The target was a DUF1572 domain-containing protein from Bacillales, and the sequence used may represent a single domain of it. The site lay mostly on helices, where a largely nonpolar surface was bordered by polar and charged side chains, and it extended to the target's N-terminus.

Target sequence: MILIKKAMLDNMAKIKKQGDGTLAQLSEAQLLWQPDQNSNSIEILVKHLEGNIRSRSTDFLTTDGEKANRVRDDEFRSDYASKEAIIACWEAAWRQFFAQVNNLSDDDFDREVSLKGATLSVTEALVTQIVHYSGHIGQMMYIGKLVMQDDWQTLSIPKVQ

The starting design was a 67-residue minibinder that met this site mainly through two helices and the loop between them.

Starting sequence: LDFDASGDLTRNELAVLFAIDFYDNYVMGAVENMDSQAVFDVYDDDFRDRYDDLLAAYDAGDLDASQ

Backbone model:
Amino acid sequence: MILIKKAMLDNMAKIKKQGDGTLAQLSEAQLLWQPDQNSNSIEILVKHLEGNIRSRSTDFLTTDGEKANRVRDDEFRSDYASKEAIIACWEAAWRQFFAQVNNLSDDDFDREVSLKGATLSVTEALVTQIVHYSGHIGQMMYIGKLVMQDDWQTLSIPKVQ
Amino acid sequence: LDFDASGDLTRNELAVLFAIDFYDNYVMGAVENMDSQAVFDVYDDDFRDRYDDLLAAYDAGDLDASQ
């Protein structure tokens, strides 16, 4: 039997740490760099992640995970933010996501919530968030490896046994 | 690591293991290989579709190693 809350918090911390390392390694110019006109910069990915977390976490147990007042298009425009502002946005988003999970009792994980009109368990809704944010952190790491090339420092050292 | 039959997995426990496996294997593998298709195909609504397929297989009793 798995302690679902603890397993989620541990997984969240692990994936956040990869994003932390990506942001730390890159200069401000690299964080703002868009691979092409149709691709998101890391700044934009952080803004989008923050917008998603805020929408899903606000009144999580009582309202739909997709808030009507969310202005999703603004998440995909560069603010030309400083590196400090990008990191502050990242930390605020993750603080809110950790609070979303930490505020749940173990019994809450079997309750049902709504997301885009569909019904799922609290656990399933949180898993969709973790999977979604994992994917975007993968995109951040990809961009970091691309711009840093040989200077990139892998935070998860591959184990060759 | 699979849980054996003496520790039956609930649907919610399977979902949590999916999230762990998704990151540890799919995402990290795609980034390690610099597989741009894999990295960028895991965007927004595609994650939901993969997860929904897993849960449908679980609900049908049809879960296998393909996931």
């Amino acid at each position: 039997m798995i302690l679902i809350k603890k397993a989620m918090l541990d997984n969240m911390a692990k994936i956040k740490k990869q994003g932390d390392g990506t942001l730390a390694q890159l200069s401000e110019a690299q964080l703002l760099w868009q691979p092409d006109q149709n691709s998101n910069s890391i700044e934009i990915l952080v803004k989008h992640l923050e917008g998603n977390i805020r929408s899903r976490s606000t009144d999580f147990l009582t309202t739909d995970g997709e808030k009507a007042n969310r202005v999703r298009d603004d998440e995909f425009r560069s603010d030309y933010a400083s590196k400090e502002a990008i990191i502050a946005c990242w930390e605020a988003a993750w603080r809110q996501f950790f609070a979303q999970v930490n505020n749940l009792s173990d019994d809450d994980f079997d309750r049902e919530v709504s997301l885009k009109g569909a019904t799922l368990s609290v656990t399933e809704a949180l898993v969709t968030q973790i999977v979604h944010y994992s994917g975007h952190i993968g995109q951040m790491m990809y961009i970091g490896k691309l711009v840093m090339q040989d200077d990139w420092q892998t935070l998860s050292i591959p184990k060759v046994q | 690591l699979d849980f054996d039959a003496s520790g039956d997995l609930t649907r919610n426990e399977l979902a949590v293991l999916f999230a762990i496996d998704f990151y540890d294997n799919y995402v990290m593998g795609a980034v390690e290989n610099m597989d741009s298709q894999a990295v960028f195909d895991v965007y927004d609504d595609d994650f939901r579709d993969r997860y929904d397929d897993l849960l449908a297989a679980y609900d049908a009793g049809d879960l296998d190693a393909s996931q």

All structures and binding effects described here were computed, not measured. Each step introduced one or more mutations into the current lead, the best design up to that point.

Step 1 tested N12Q+I20N in the binder's first helix. Asn12 had hydrogen-bonded to target Asp110, Ser121 and the backbone of Phe109 while resting on Thr123, and Ile20 had lain against target Asn11. The predicted effect was a sharp drop in affinity. The variant could not be placed reliably on the target, so its contacts were unknown. A longer amide at position 12 or a more polar residue at position 20 could have been responsible.

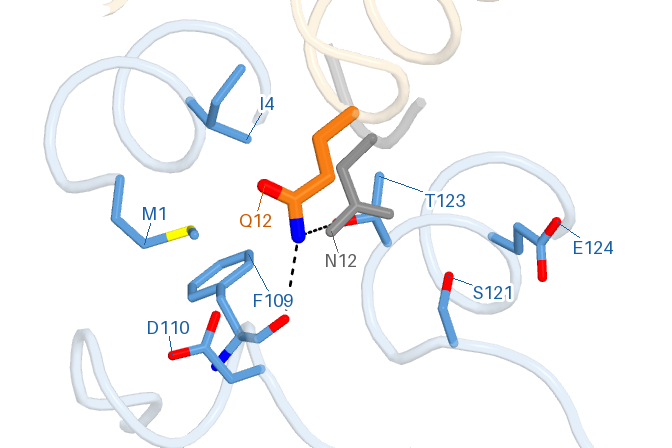
N12Q near target Phe109, Asp110, Ser121 and Thr123, with the old side chain in gray, the new one in orange and target residues in blue. Each close-up shows one of several predicted models, with close polar atoms joined by dashes; only those that persist from model to model count as bonds in the text.

Step 2 introduced D44E in the second helix, where Asp44 had made no consistent contact with the target. The D44E variant was predicted to bind better and became the current lead. Glu44 lay against target His132 and hydrogen-bonded to it, suggesting that one extra methylene brought the carboxylate within reach. Elsewhere, binder Tyr23 gained a hydrogen bond to target Gln18 and binder Tyr43 settled on target Gly135, although binder Asn12 lost part of its network.

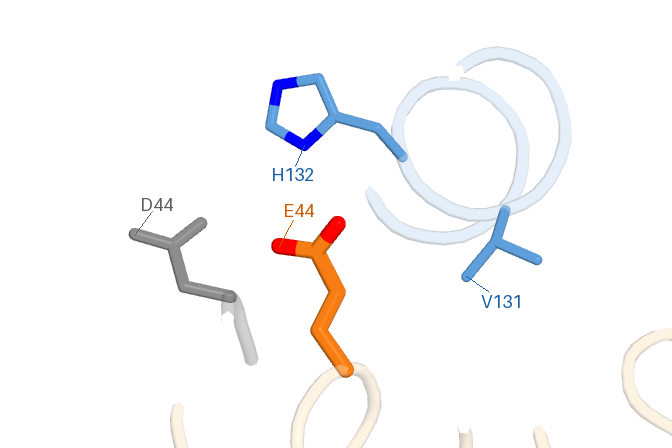
D44E beside target Val131 and His132, with the old binder superimposed on the new pose.

Step 3 combined A19R+Y43P+F47R. Ala19, in the first helix, had grazed target Val127 and Val131. In the second helix, Phe47 had covered those same valines and Tyr43 had rested on target Gly135. The binder bearing these mutations fell far short of the current lead in predicted binding, and no dependable pose emerged. Two arginines facing a nonpolar patch and a proline within a helix were all plausible causes.

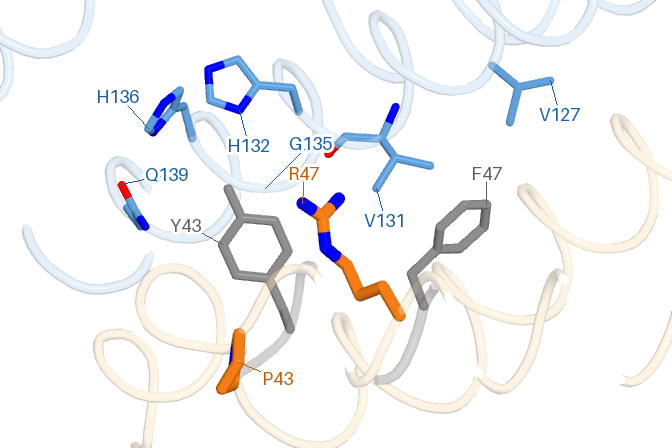
Y43P and F47R near target Val127, Val131, His132 and Gly135, with the variant superimposed on the earlier design's pose.

Step 4 paired A19M+D41S, replacing the small alanine near target Val127 and Val131 and a second-helix aspartate that had no regular partner. Together the mutations left predicted affinity about unchanged, and they were not retained. Met19 packed against target Val127, Ile130 and Val131, while Ser41 stayed free. The patch evidently had room for a longer nonpolar side chain, but the added contact brought no clear benefit in this pairing.

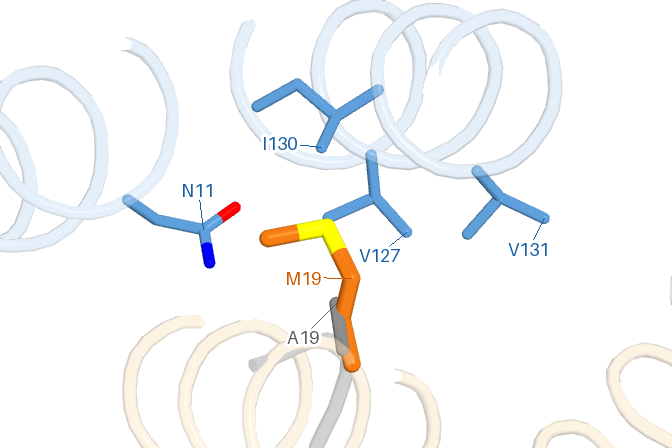
A19M among target Asn11, Val127, Ile130 and Val131.

Step 5 examined V31L+F40V+E44H. Val31, late in the first helix, had sat against target Gly138 and Met141, with a backbone hydrogen bond to Lys145. Binder Phe40 had contacted target Gln139 and Tyr142, and Glu44 had bonded to target His132. This variant was expected to bind far worse, and its placement was too uncertain to assign contacts. Crowding at position 31, loss of the aromatic ring and loss of the carboxylate may each have contributed.

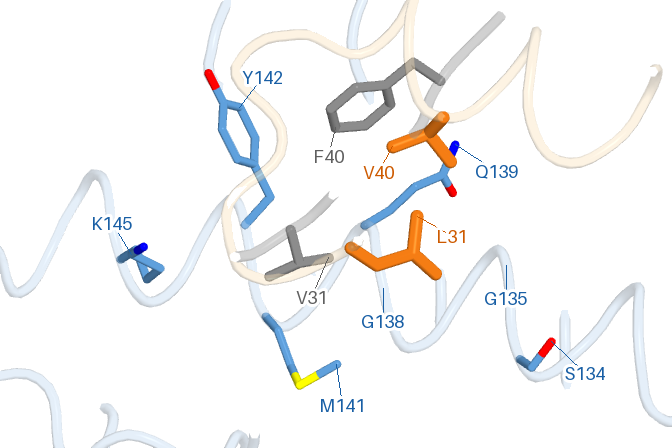
V31L and F40V near target Gly138, Gln139, Met141 and Tyr142.

Step 6 made V27L+M34Q. Val27, in the first helix, had only brushed target Ser134 and Gly138, whereas Met34, in the connecting loop, had lain across target Tyr142, Lys145 and Leu146. The binder bearing this pair was predicted to perform like the current lead, which stayed in place. Leu27 reached target Ser134 and Gly135, and Gln34 kept target Tyr142 and Lys145 but not Leu146. Either both mutations were tolerated or their effects cancelled.

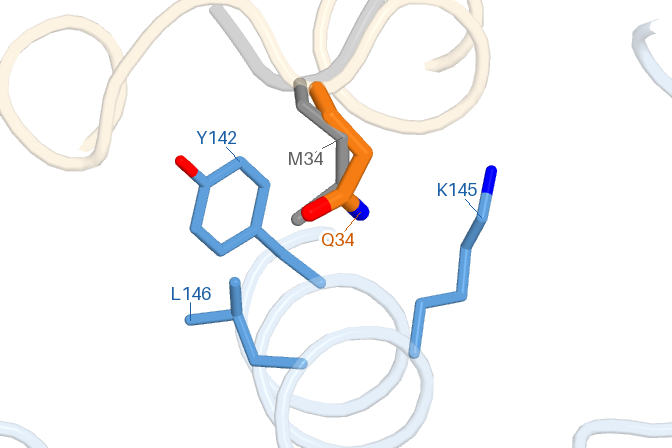
M34Q beside target Tyr142, Lys145 and Leu146.

Step 7 tested I20R alone. In the current lead, Ile20 had packed against target Ala7 and Asn11. The mutation lowered computed affinity substantially. Arg20 made only glancing contact with target Asn11 and Lys14, and the bond from binder Tyr23 to target Gln18 disappeared. A compact nonpolar side chain had probably been exchanged for one that fitted poorly and carried positive charge toward a lysine.

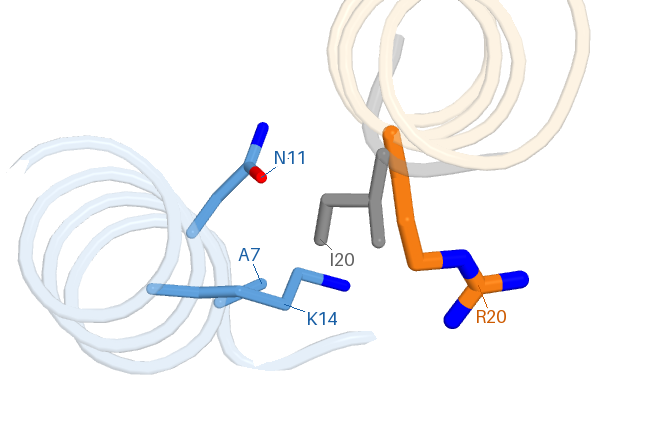
I20R near target Ala7, Asn11 and Lys14.

Step 8 applied I20L+F40M, altering the isoleucine over target Ala7 and Asn11 and the ring against target Gln139 and Tyr142. The variant was predicted to bind much worse. Leu20 retained both partners and added target Ile130, while Met40 touched target Gly135 and Gln139 but no longer Tyr142. Lost aromatic packing offered one explanation, although the altered branching at position 20 could not be excluded.

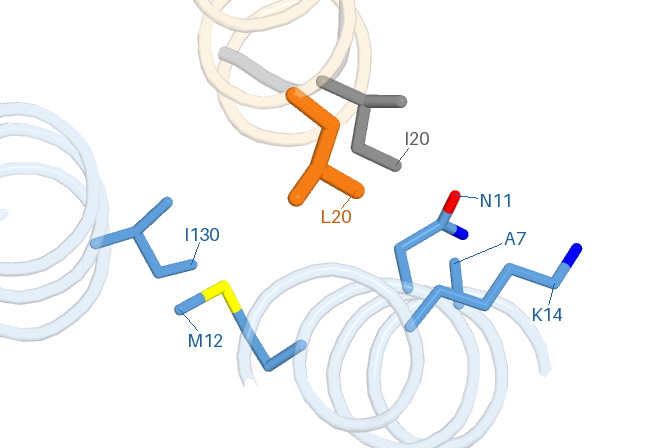
I20L among target Ala7, Asn11, Lys14 and Ile130.

Step 9 changed neighbours in the second helix with V39E+F40Y. Both original residues had packed against target Gln139 and Tyr142, and Val39 had also made a backbone hydrogen bond to Gln139. In the prediction, the binder bearing them underperformed the current lead by a wide margin. Glu39 found no steady partner, Tyr40 lay on target Gly138 and Gln139, and binder Met34 lost its packing on target Tyr142 and Lys145. Loosening around Tyr142 was the likely cost, though neither mutation was isolated.

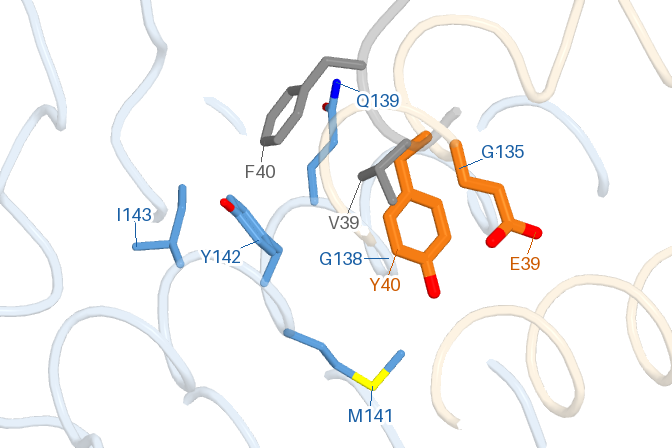
V39E and F40Y near target Gly138, Gln139 and Tyr142.

Step 10 brought together A19M+V27I. Both first-helix residues had made only light contact, Ala19 with target Val127 and Val131, and Val27 with target Ser134 and Gly138. The pair raised predicted affinity and joined D44E in the current lead. Met19 packed against target Asn11, Val127, Ile130 and Val131, while Ile27 still only skimmed target Ser134, Gly135 and Gly138. Fuller nonpolar packing was a reasonable explanation, but A19M had given no gain alongside D41S, so methionine alone could not be credited.

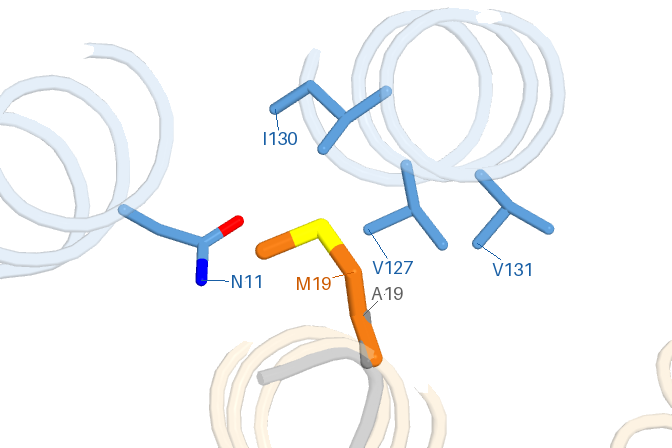
A19M facing target Asn11, Val127, Ile130 and Val131.

Step 11 introduced N12I. In the current lead, Asn12 had rested on target Thr123 and bonded to Asp110, Ser121 and the Phe109 backbone. The N12I variant was computed to bind far worse. Ile12 touched target Ile4 and Thr123, but its side chain could form no hydrogen bonds, and binder Glu13 and Val16 lost contacts with the target's N-terminus. Together with step 1, this suggested a need for a polar group of suitable reach.

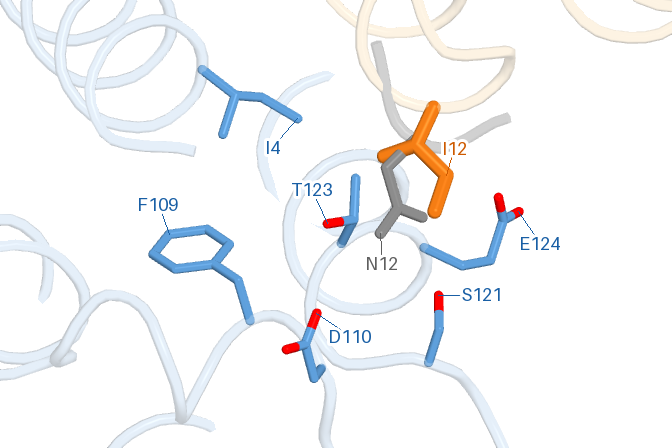
N12I near target Ile4, Phe109, Asp110, Ser121 and Thr123.

Step 12 tested I20R+Y51L. Ile20 had contacted target Asn11, and Tyr51, in the second helix, had leaned on target Val127. The binder bearing both was predicted to underperform the current lead. Arg20 scarcely reached target Ala7 and Asn11, and Leu51 only grazed target Val127. Packing thinned at both positions, but step 7 made the arginine the likelier cause.

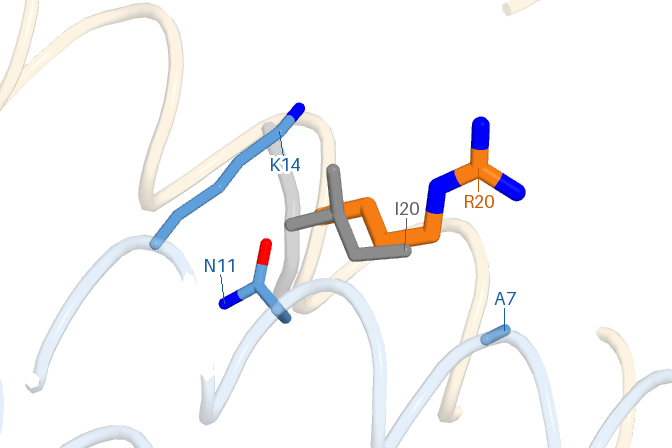
I20R beside target Ala7, Asn11 and Lys14.

Step 13 shortened a first-helix side chain with E13D. Glu13 had lain against target Met1, Ile2 and Ile4 and hydrogen-bonded to the Ile2 backbone. The mutation kept modelled affinity about the same and was not carried forward. Asp13 gave up target Ile4 but preserved the other contacts, including the hydrogen bond, so either acidic residue appeared adequate.

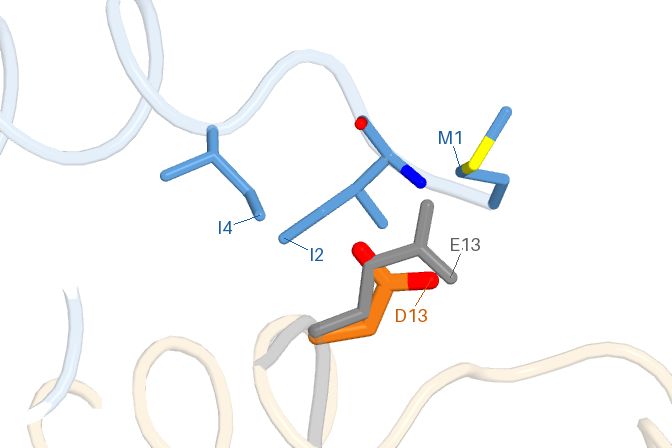
E13D beside target Met1, Ile2 and Ile4.

Step 14 placed L17A+Y23I+N33R along the first helix. Leu17 had touched target Ile2, Tyr23 had packed against target Lys14, Ile15 and Ser134, and Asn33 had lacked a stable partner. The variant was predicted to bind better and became the current lead. Ile23 kept only target Ser134, and neither Ala17 nor Arg33 made steady contact. Elsewhere, binder Leu1, Asn12 and Ile27 gained interactions with target Ile2, Thr123 and Gly135, respectively, while binder Arg11 lost its salt bridge to target Glu124. These contacts did not clearly explain the gain.

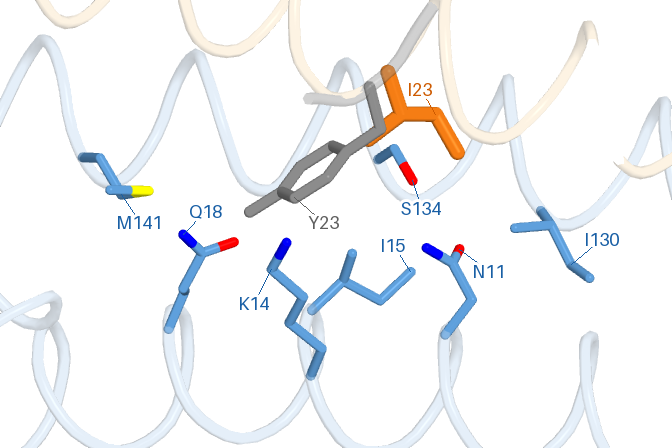
Y23I among target Lys14, Ile15, Gln18 and Ser134.

Step 15 combined I20R+M34G+D41S. Ile20 had rested on target Asn11, Met34 had spanned target Tyr142, Lys145 and Leu146 with a backbone hydrogen bond to Tyr142, and Asp41 had been unengaged. The binder bearing this set trailed the current lead in predicted binding. Arg20 sat close to the like charge of target Lys14, while Gly34 and Ser41 made marginal contact with target Tyr142 and Gln139, respectively. Charge repulsion and lost loop packing were both plausible contributors.

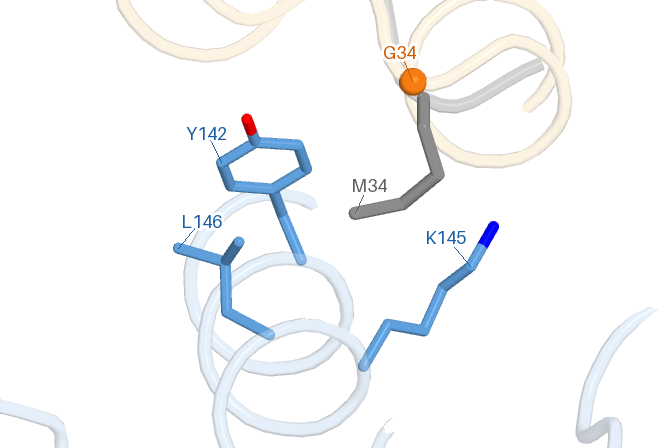
M34G near target Tyr142, Lys145 and Leu146.

Step 16 examined Y51L alone, at a point when Tyr51 lay against target Glu124. The mutation left predicted affinity essentially unchanged, and the current lead was kept. Leu51 brushed target Val127, and binder Arg11 regained its salt bridge to target Glu124. The ring thus seemed dispensable, supporting the inference that I20R drove the loss in step 12, albeit in a different background.

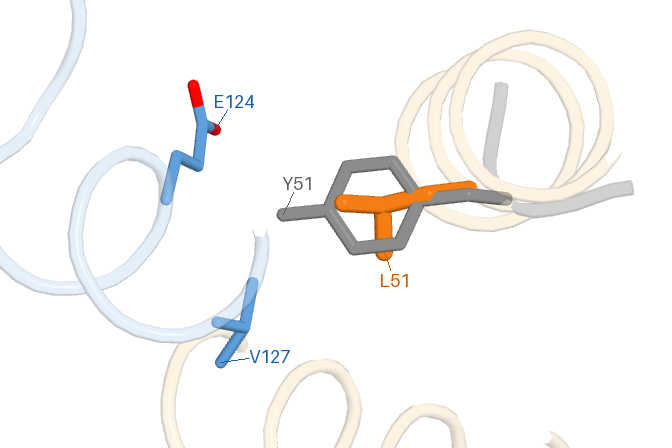
Y51L beside target Glu124 and Val127.

The best design overall came from step 14 and carried L17A+A19M+Y23I+V27I+N33R+D44E. It was predicted to bind far better than the starting design, and its interface was modelled with confidence.

Final sequence: LDFDASGDLTRNELAVAFMIDFIDNYIMGAVERMDSQAVFDVYEDDFRDRYDDLLAAYDAGDLDASQ

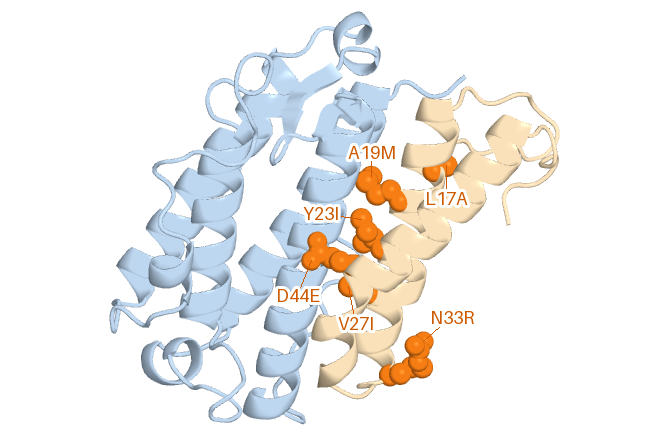
The whole final complex, with the target in pale blue, the binder in pale orange and side chains that differ from the start as orange spheres.

Overall, the predictions favored a binder with a nonpolar face flanked by well-placed polar groups. The clearest evidence, from single mutations, supported asparagine at binder position 12 for hydrogen bonding around target Asp110, isoleucine at position 20 against target Asn11, and glutamate at position 44 to reach target His132. Combined mutations gave less direct support for binder Met19 and Phe47 over the patch formed by target Val127, Ile130 and Val131, and for compact nonpolar residues at binder positions 23, 27 and 31 along the target helix from Ser134 to Met141. They also favored keeping binder Phe40 against target Tyr142, with a side chain as long as methionine or glutamine at position 34. Binder position 13 accepted either acidic residue, and position 51 accepted leucine.

The predictions argued most directly against arginine at binder position 20, near target Lys14, and a nonpolar replacement for binder Asn12. With less certainty, they also disfavored charges facing the target's valines, proline within the second helix, and mutations that stripped packing from target Tyr142.